# Design review: a minibinder for an SMI1/KNR4 family protein

The target was an SMI1/KNR4 family protein from Caulobacterales.

Target sequence: MTIENLKQQVAAPDAPFEAFEGPWEPIEAELRTPLPQDYKDFVRLYGNGYFMEFLGIYVPRTSNPNTRFERNAPLISRMFLEAAEEDDEELTYPFWPTPSGLISFGATDNGDMLFWRAQGHPDTWRVVIWDRGLQTFEALDCDLTDFLAGLATGDIQPEAFPGDLLVCDHLFQPHTEGAGEE

Starting binder sequence: MRFAIEARKISGGRWRFLVYDDEDGSLLVRVDVSKDGEATLSPIGYGRPATEEDKAEVLRLVRALYKRLR

The two are predicted to dock like this:
């Protein structure tokens, strides 16, 4: 429900890496929509990092393009739309920039993709998971911070996710600079 | 083909390497290295890396990075 519930389950880091505090207006203009307040609170307090040793939440303006929200959200939508067109396949959901379409906010280490269904007011958006292995969508009845808190408590167990998700040394771990290699 | 590799320490003394296409940012392959140093390559991206040369290069880069990190 709120960032405070998540903080009780998953401690925010003392020194978040690449935390984003705004301005939000350019980001929201690129996405042509306001974004959820709980997402804004999350990226401010947690920054760019690794959740439960399995997934990441995109953060605006990160130095690594693979974690940059405003780069990846449109890119992921384009990938789905182009693949569906090439395969002559109907998508279960609309995708950004179509109104009320899916907007990606993160990914897993298995290539699963995490989306908001951008229907209605941003603070009411629900999580949808694309399971890469099964190539199916799983809709959840929760917002971002309830999703993350539920993963940490074990109350939310997406079909796409491993059953041993809680077996991890750190619930959240900030990334560090210079992790890539050419 | 150019790769970007991100390394993450995970439970059980294991390491996970996420290998991306440097140009379009897609996740191509995950390589998990056990505490005993055994690498398991799991292709994620469709059709890539496509050649045995590219797969060998991915493993070479991952093993070099693993030796520096462990």
């Amino acid at each position: 429900m709120t960032i405070e519930n998540l903080k009780q389950q998953v401690a925010a880091p003392d020194a978040p890496f690449e935390a984003f505090e705004g301005p939000w207006e350019p980001i929201e203009a690129e996405l042509r929509t306001p974004l959820p307040q709980d997402y804004k609170d999350f990226v401010r307090l947690y920054g760019n990092g690794y959740f439960m040793e399995f997934l990441g939440i995109y953060v605006p303006r990160t130095s690594n393009p693979n974690t940059r929200f405003e780069r990846n959200a449109p890119l992921i939508s384009r990938m789905f739309l182009e693949a569906a067109e090439e395969d002559d396949e109907e998508l279960t959901y609309p995708f950004w920039p179509t109104p009320s379409g899916l907007i990606s906010f993160g990914a897993t280490d298995n290539g699963d993709m995490l989306f908001w269904r951008a229907q209605g007011h941003p603070d009411t958006w629900r999580v949808v998971i694309w399971d890469r292995g099964l190539q199916t969508f799983e809709a959840l009845d929760c917002d971002l911070t309830d999703f993350l808190a539920g993963l940490a408590t074990g109350d939310i167990q997406p079909e796409a996710f491993p059953g041993d998700l809680l077996v991890c040394d750190h619930l959240f771990q900030p990334h560090t600079e210079g992790a890539g290699e050419e | 083909m150019r790769f970007a590799i991100e390394a993450r320490k995970i439970s059980g003394g294991r390491w996970r390497f996420l290998v991306y296409d440097d140009e379009d940012g897609s996740l191509l392959v995950r390589v998990d290295v056990s505490k005993d140093g055994e690498a398991t390559l799991s292709p994620i991206g469709y059709g890539r890396p496509a050649t045995e040369e590219d797969k060998a290069e991915v493993l070479r880069l991952v093993r070099a990075l693993y030796k520096r990190l462990r």

All structures and outcomes described here were computed predictions, unverified by measurement.

## 1. M1S

The starting binder served as the first reference, meaning the best design so far. Its Met1 had no lasting contact with the target. Predicted binding was enhanced by M1S, and the mutant became the reference. Ser1 found no steady partner either. Elsewhere, binder Tyr46 settled against target Met79, but the contacts did not show how the substitution caused this.

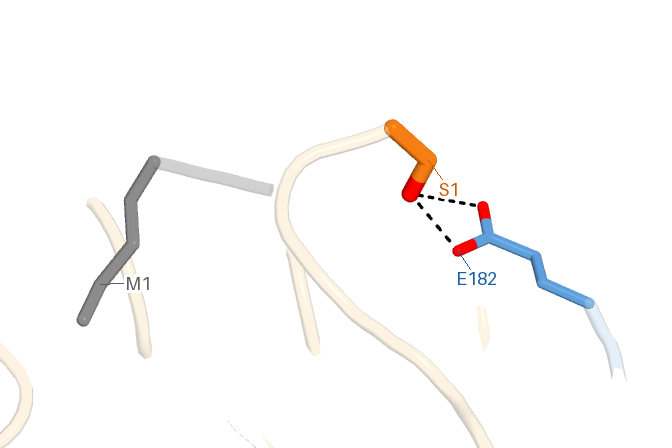
M1S near target Glu182 (blue), with the old side chain (gray) overlaid on the model containing the new one (orange). These views use one predicted model apiece and draw its polar contacts as dashes; some don't hold up in repeat predictions, and the text doesn't count them.

## 2. Y46S

Binder Tyr46, in a loop, rested against target Met79 and Trp130. Relative to the reference, Y46S was predicted to disfavor complex formation, so tyrosine stayed. Ser46 had no stable contact, probably because it was too short to reach this hydrophobic patch. New contacts from binder Ser1 and Leu65 to target Glu182 and Gly180, respectively, did not compensate.

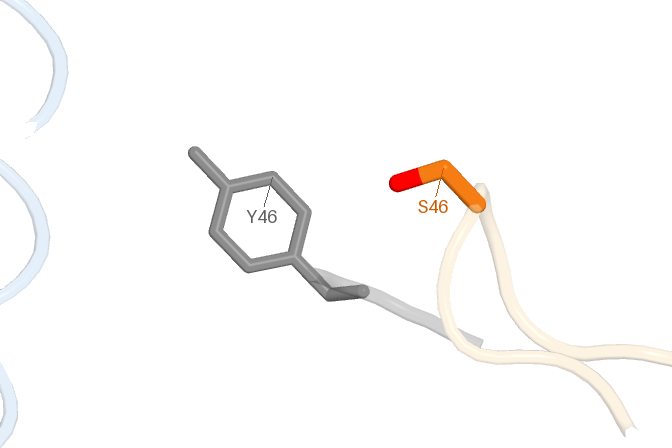
Y46S, with the previous binder overlaid on the mutant and no target residue near enough to draw.

## 3. A4S

Ala4, on the binder's first strand, only grazed target Asn66. As I read the prediction, A4S was a gain for binding, and it was carried forward. Ser4 touched Asn66 just as lightly. A hydroxyl may suit a neighboring amide, but no new contact in this model explained the gain.

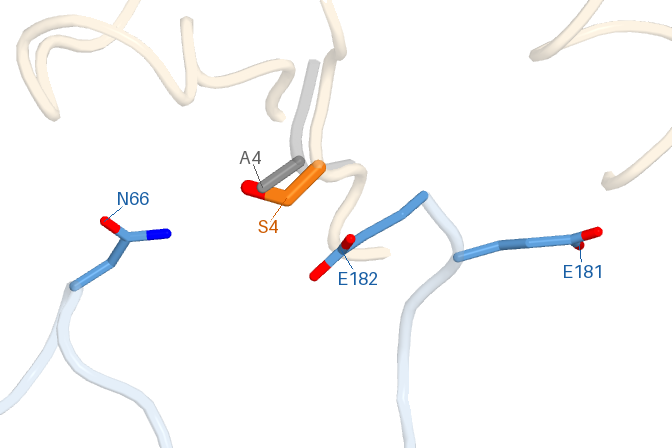
A4S beside target Asn66, Glu181 and Glu182.

## 4. R30S

Arg30, on the binder's third strand, lay against target Asp109 and hydrogen-bonded to its backbone and to target Asn110. With R30S on the binder, predicted binding fell far below that of the reference, and arginine stayed. Ser30 merely brushed Asp109 and made neither bond. It likely lacked both the reach and the positive charge suited to this acidic loop.

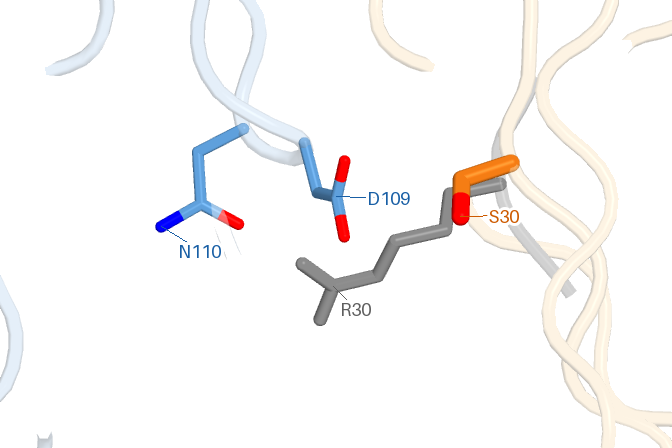
R30S beside target Asp109 and Asn110.

## 5. R8M

Arg8, on the binder's first strand, leaned on target Tyr50 and His175. The predicted consequence of R8M was greatly weakened binding, and the mutant was dropped. It could not be placed reliably on the target, so its contacts were unknown. Methionine kept much of arginine's length, suggesting that the missing polar tip mattered.

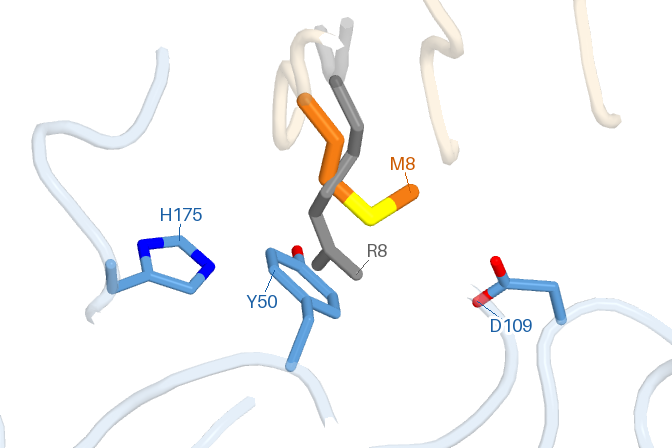
R8M with target Tyr50, Asp109 and His175.

## 6. L27I

Leu27, on the binder's third strand, lightly touched target Thr108, Asp109 and Gly111. Modelled binding was diminished by L27I, and leucine was retained. Ile27 sat more firmly against Asp109, but hydrogen bonds disappeared from binder Glu6 to target Asn66 and from binder Arg30 to the Asp109 backbone. Branching closer to the main chain may have nudged the sheet out of alignment with these partners.

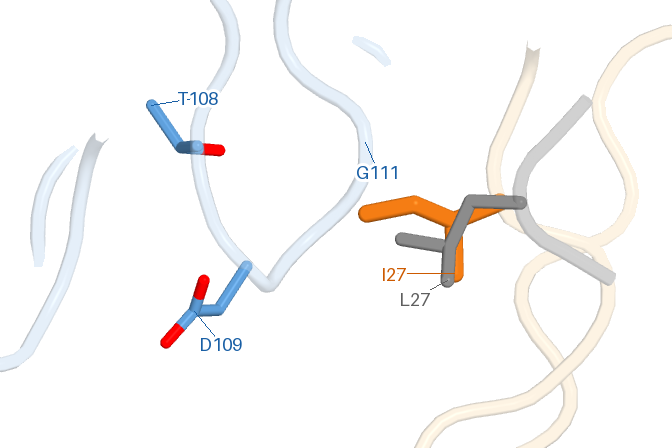
L27I beside target Thr108, Asp109 and Gly111.

## 7. R30Q

Glutamine replaced binder Arg30, the hydrogen-bond partner of target Asn110 and the Asp109 backbone. Compared with the reference, R30Q seemed to strongly disfavor complex formation in the model, and it was not kept. No dependable arrangement of the complex emerged. Glutamine can donate hydrogen bonds but is shorter and neutral, so polarity alone was apparently insufficient.

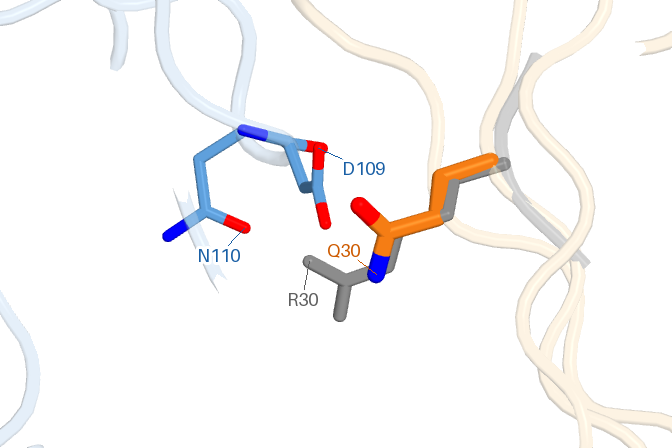
R30Q overlaid on the reference complex, beside target Asp109 and Asn110.

## 8. R8S

Serine replaced binder Arg8, which lay against target Tyr50 and His175. To my eye, R8S was a non-event for predicted binding, and the reference stood.

Ser8 still touched Tyr50 and hydrogen-bonded to His175, while the binder shifted. Its Glu6 came to rest against target Asn64, Thr67 and His175 but lost its bond to target Asn66, and binder Arg16 and Leu18 lost their close fit against target Asp109. The new contacts may have offset the losses. A hydroxyl's hydrogen bonding could explain why serine was tolerated where methionine was not.

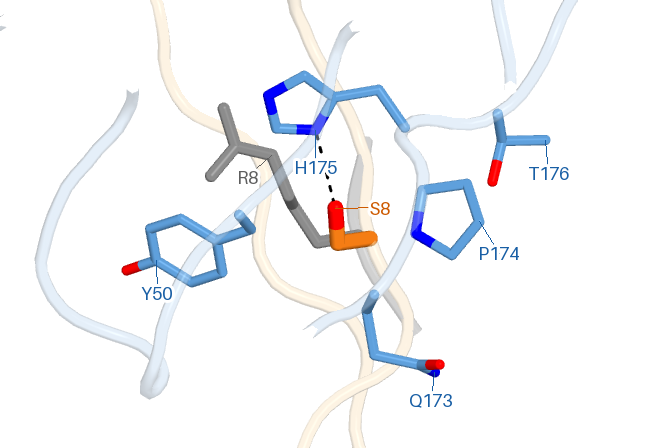
R8S, with the previous binder overlaid on the mutant, near target Tyr50, Gln173 and His175.

## 9. A7W+I44Q

Binder Ala7, on the first strand, skimmed target Ala179, while binder Ile44, in a loop, nestled against target Asn110 and Arg132. With A7W+I44Q, computed binding was down against the reference, and neither substitution was kept.

Trp7 lay along target Gly178 and Ala179, forming a backbone-to-backbone hydrogen bond with Gly178. Gln44 traded isoleucine's packing for a backbone hydrogen bond with Arg132. Binder Leu61 also met target Glu182, while binder Arg8 lost its packing with target His175. The lost packing may have outweighed the additions, but neither substitution was tested alone.

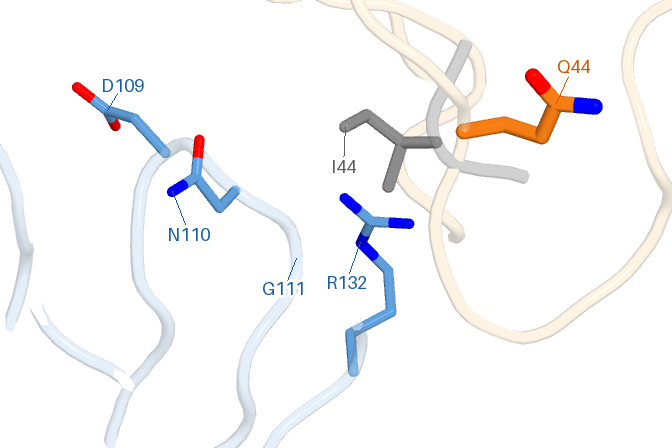
I44Q with target Asp109, Asn110, Gly111 and Arg132.

## 10. R30V

Valine replaced binder Arg30 at its contact with target Asp109 and Asn110. The expected consequence of R30V was weakened binding, so arginine again remained. Val30 made only glancing contact with Asp109 and had no side-chain donor for the lost hydrogen bonds. The penalty was smaller than with serine or glutamine, perhaps because valine suits a strand.

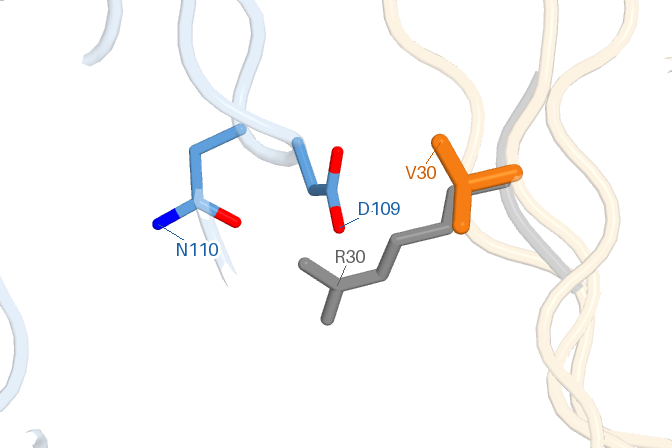
R30V beside target Asp109 and Asn110.

## 11. L18Y

Leu18, on the binder's second strand, sat against target Asp109. Predicted binding was sharply diminished by L18Y, and the mutant was set aside. The model gave no trustworthy placement. One possibility was that the larger ring crowded the space around Asp109, where binder Arg16 and Arg30 also converged.

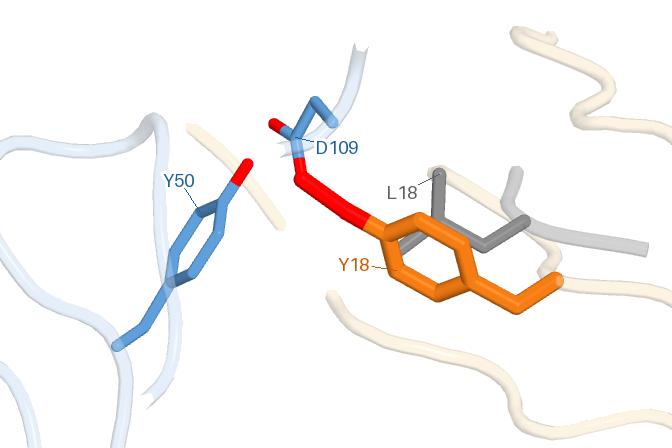
L18Y with target Tyr50 and Asp109.

## 12. E6D

Glu6, on the binder's first strand, hydrogen-bonded to target Asn64 and Asn66. Relative to the reference, E6D appeared to favor complex formation in the model, and this mutant took its place. Asp6 kept both partners and the same charge. The contacts alone did not explain the gain, though a shorter side chain may give up less freedom in making the same bonds.

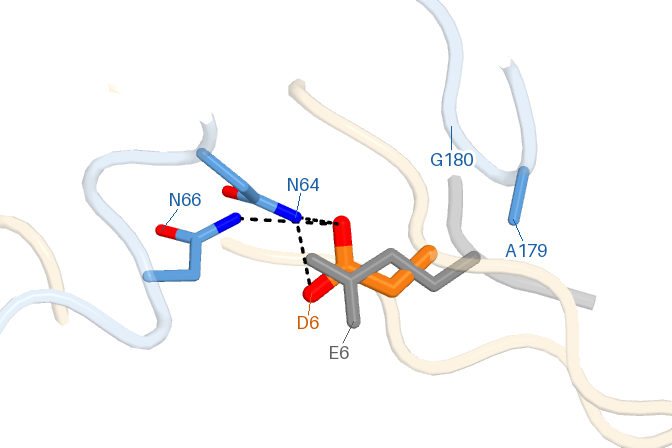
E6D with target Asn64, Asn66, Ala179 and Gly180.

## 13. K67E

Lys67, on the binder's helix, had no persistent target contact. I read K67E as making no real difference to predicted binding, and it was not adopted. Glu67 likewise had no partner, which probably explained why reversing the charge mattered so little.

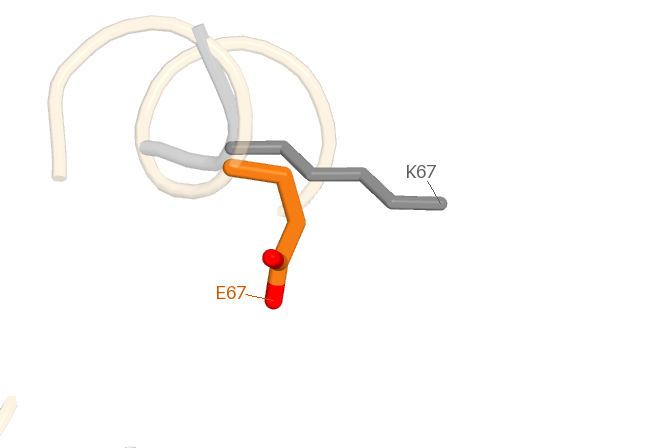
K67E, with no target residue near enough to draw.

## 14. G12K+Y20T

Binder Gly12, in a loop, grazed target Asp169, and binder Tyr20, on the second strand, rested against target Asn66. With G12K+Y20T, modelled binding dropped steeply from the reference, and both substitutions were discarded. The binder's position was too uncertain to assign contacts. Losing glycine may have strained the loop, or losing the ring may have left Asn66 unsupported, but this mutant could not separate the two.

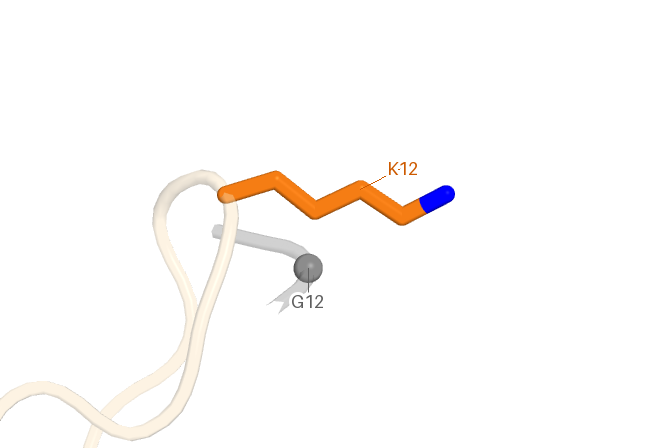
G12K overlaid on the reference complex, with no target residue near enough to draw.

## 15. S4K

In the current reference, binder Ser4 hydrogen-bonded to target Asn66. The computed consequence of S4K was weaker binding, and serine stayed. Lys4 lay against target Pro65 instead. Its long side chain probably overshot the amide that a short hydroxyl could reach, which also fitted serine's earlier advantage over alanine.

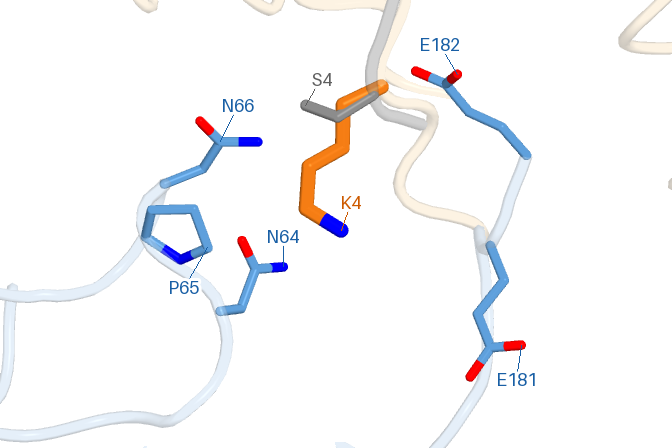
S4K with target Asn64, Pro65, Asn66, Glu181 and Glu182.

## 16. D22K+S26L

Binder Asp22, in a loop, had no regular target partner, while binder Ser26, on the third strand, touched target Met79. Predicted binding was enhanced by D22K+S26L, and both substitutions entered the reference.

Lys22 reached target Glu182, and Leu26 covered Leu75 and Met79 on a target helix. Binder Gly25 also gained a backbone hydrogen bond to target Arg71. A positive charge plausibly suited the acidic tail, and leucine the hydrophobic helix face, but the gain could be credited only to the pair.

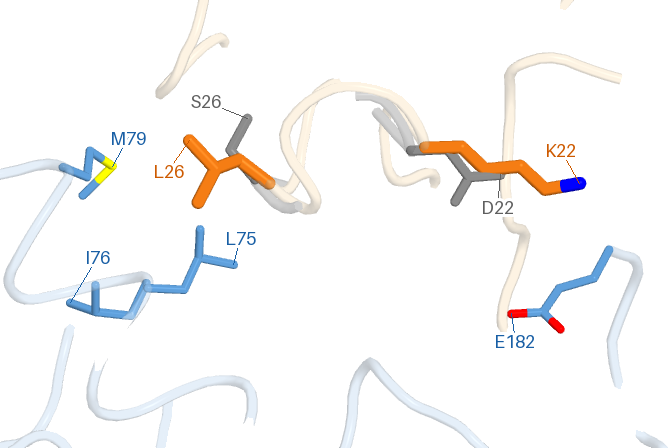
D22K+S26L with target Leu75, Ile76, Met79 and Glu182.

## 17. L26G

Glycine replaced binder Leu26, which lay across target Leu75 and Met79. Relative to the reference, L26G was predicted to leave complex formation essentially unaffected, and leucine was retained. Gly26 scarcely reached Met79, and the bond from binder Gly25 to target Arg71 disappeared. Those contacts therefore seemed dispensable, hinting that binder Lys22 mattered more in the preceding pair, although D22K was never tested alone.

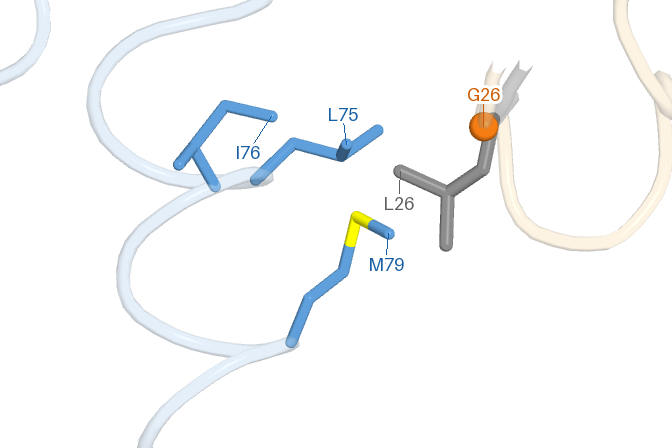
L26G beside target Leu75, Ile76 and Met79.

## 18. K22R

Binder Lys22 rested against target Glu182. As I saw it, K22R was neither a gain nor a loss for predicted binding, so lysine stayed. Arg22 formed a salt bridge with target Glu181, while the backbone hydrogen bond between binder Ile5 and Glu181 was lost. These changes may have cancelled, leaving either positive residue acceptable beside the tail.

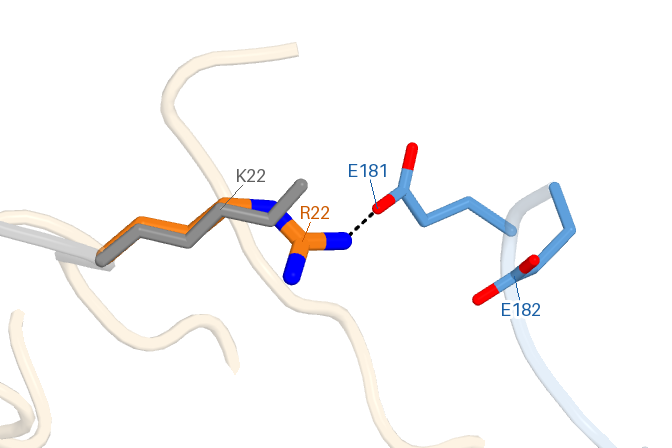
K22R beside target Glu181 and Glu182.

## The final design and the target's preferences

The best design was mutant 16, which carried M1S+A4S+E6D+D22K+S26L. It ranked far above the start in predicted binding, and its interface was modelled with confidence.

Final binder sequence: SRFSIDARKISGGRWRFLVYDKEDGLLLVRVDVSKDGEATLSPIGYGRPATEEDKAEVLRLVRALYKRLR

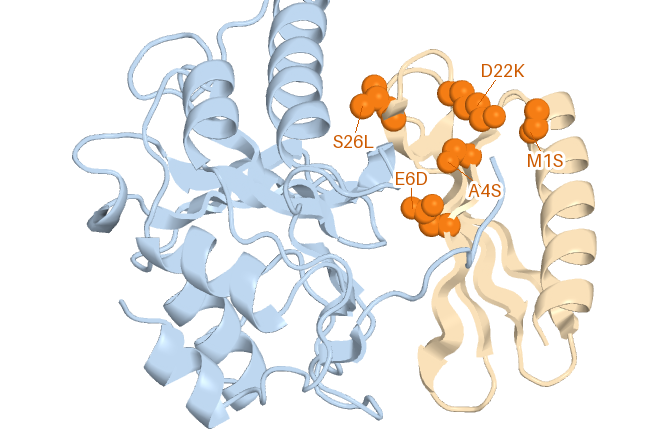
The final complex, with the target pale blue, the binder pale orange and side chains that differ from the start as orange spheres.

At the target's Asp109 and Asn110 loop, the predictions favored a long, positive hydrogen-bond donor: binder Arg30 outperformed serine, glutamine and valine. Nearby, leucine was preferred to tyrosine at binder position 18 and to isoleucine at 27. Binder Arg16 formed a salt bridge with Asp109, and binder Ile10 and Ser11 met target Glu53, but these three were never varied.

Opposite target Asn64 and Asn66, the predictions favored short polar side chains, namely binder Ser4 and Asp6. Facing target Tyr50 and His175, binder position 8 accepted arginine or serine, both able to hydrogen-bond. The patch around target Met79 and Trp130 favored the large ring of binder Tyr46 over serine. The target's acidic tail paired with the backbone of binder Ile5 and Ala7 and accommodated lysine or arginine at binder position 22. Binder positions 26 and 67 tolerated the substitutions tried.

The predictions argued most strongly against replacing binder Arg30, placing methionine at 8 or tyrosine at 18, and introducing G12K+Y20T. They also disfavored, less severely, Y46S, L27I, S4K and A7W+I44Q.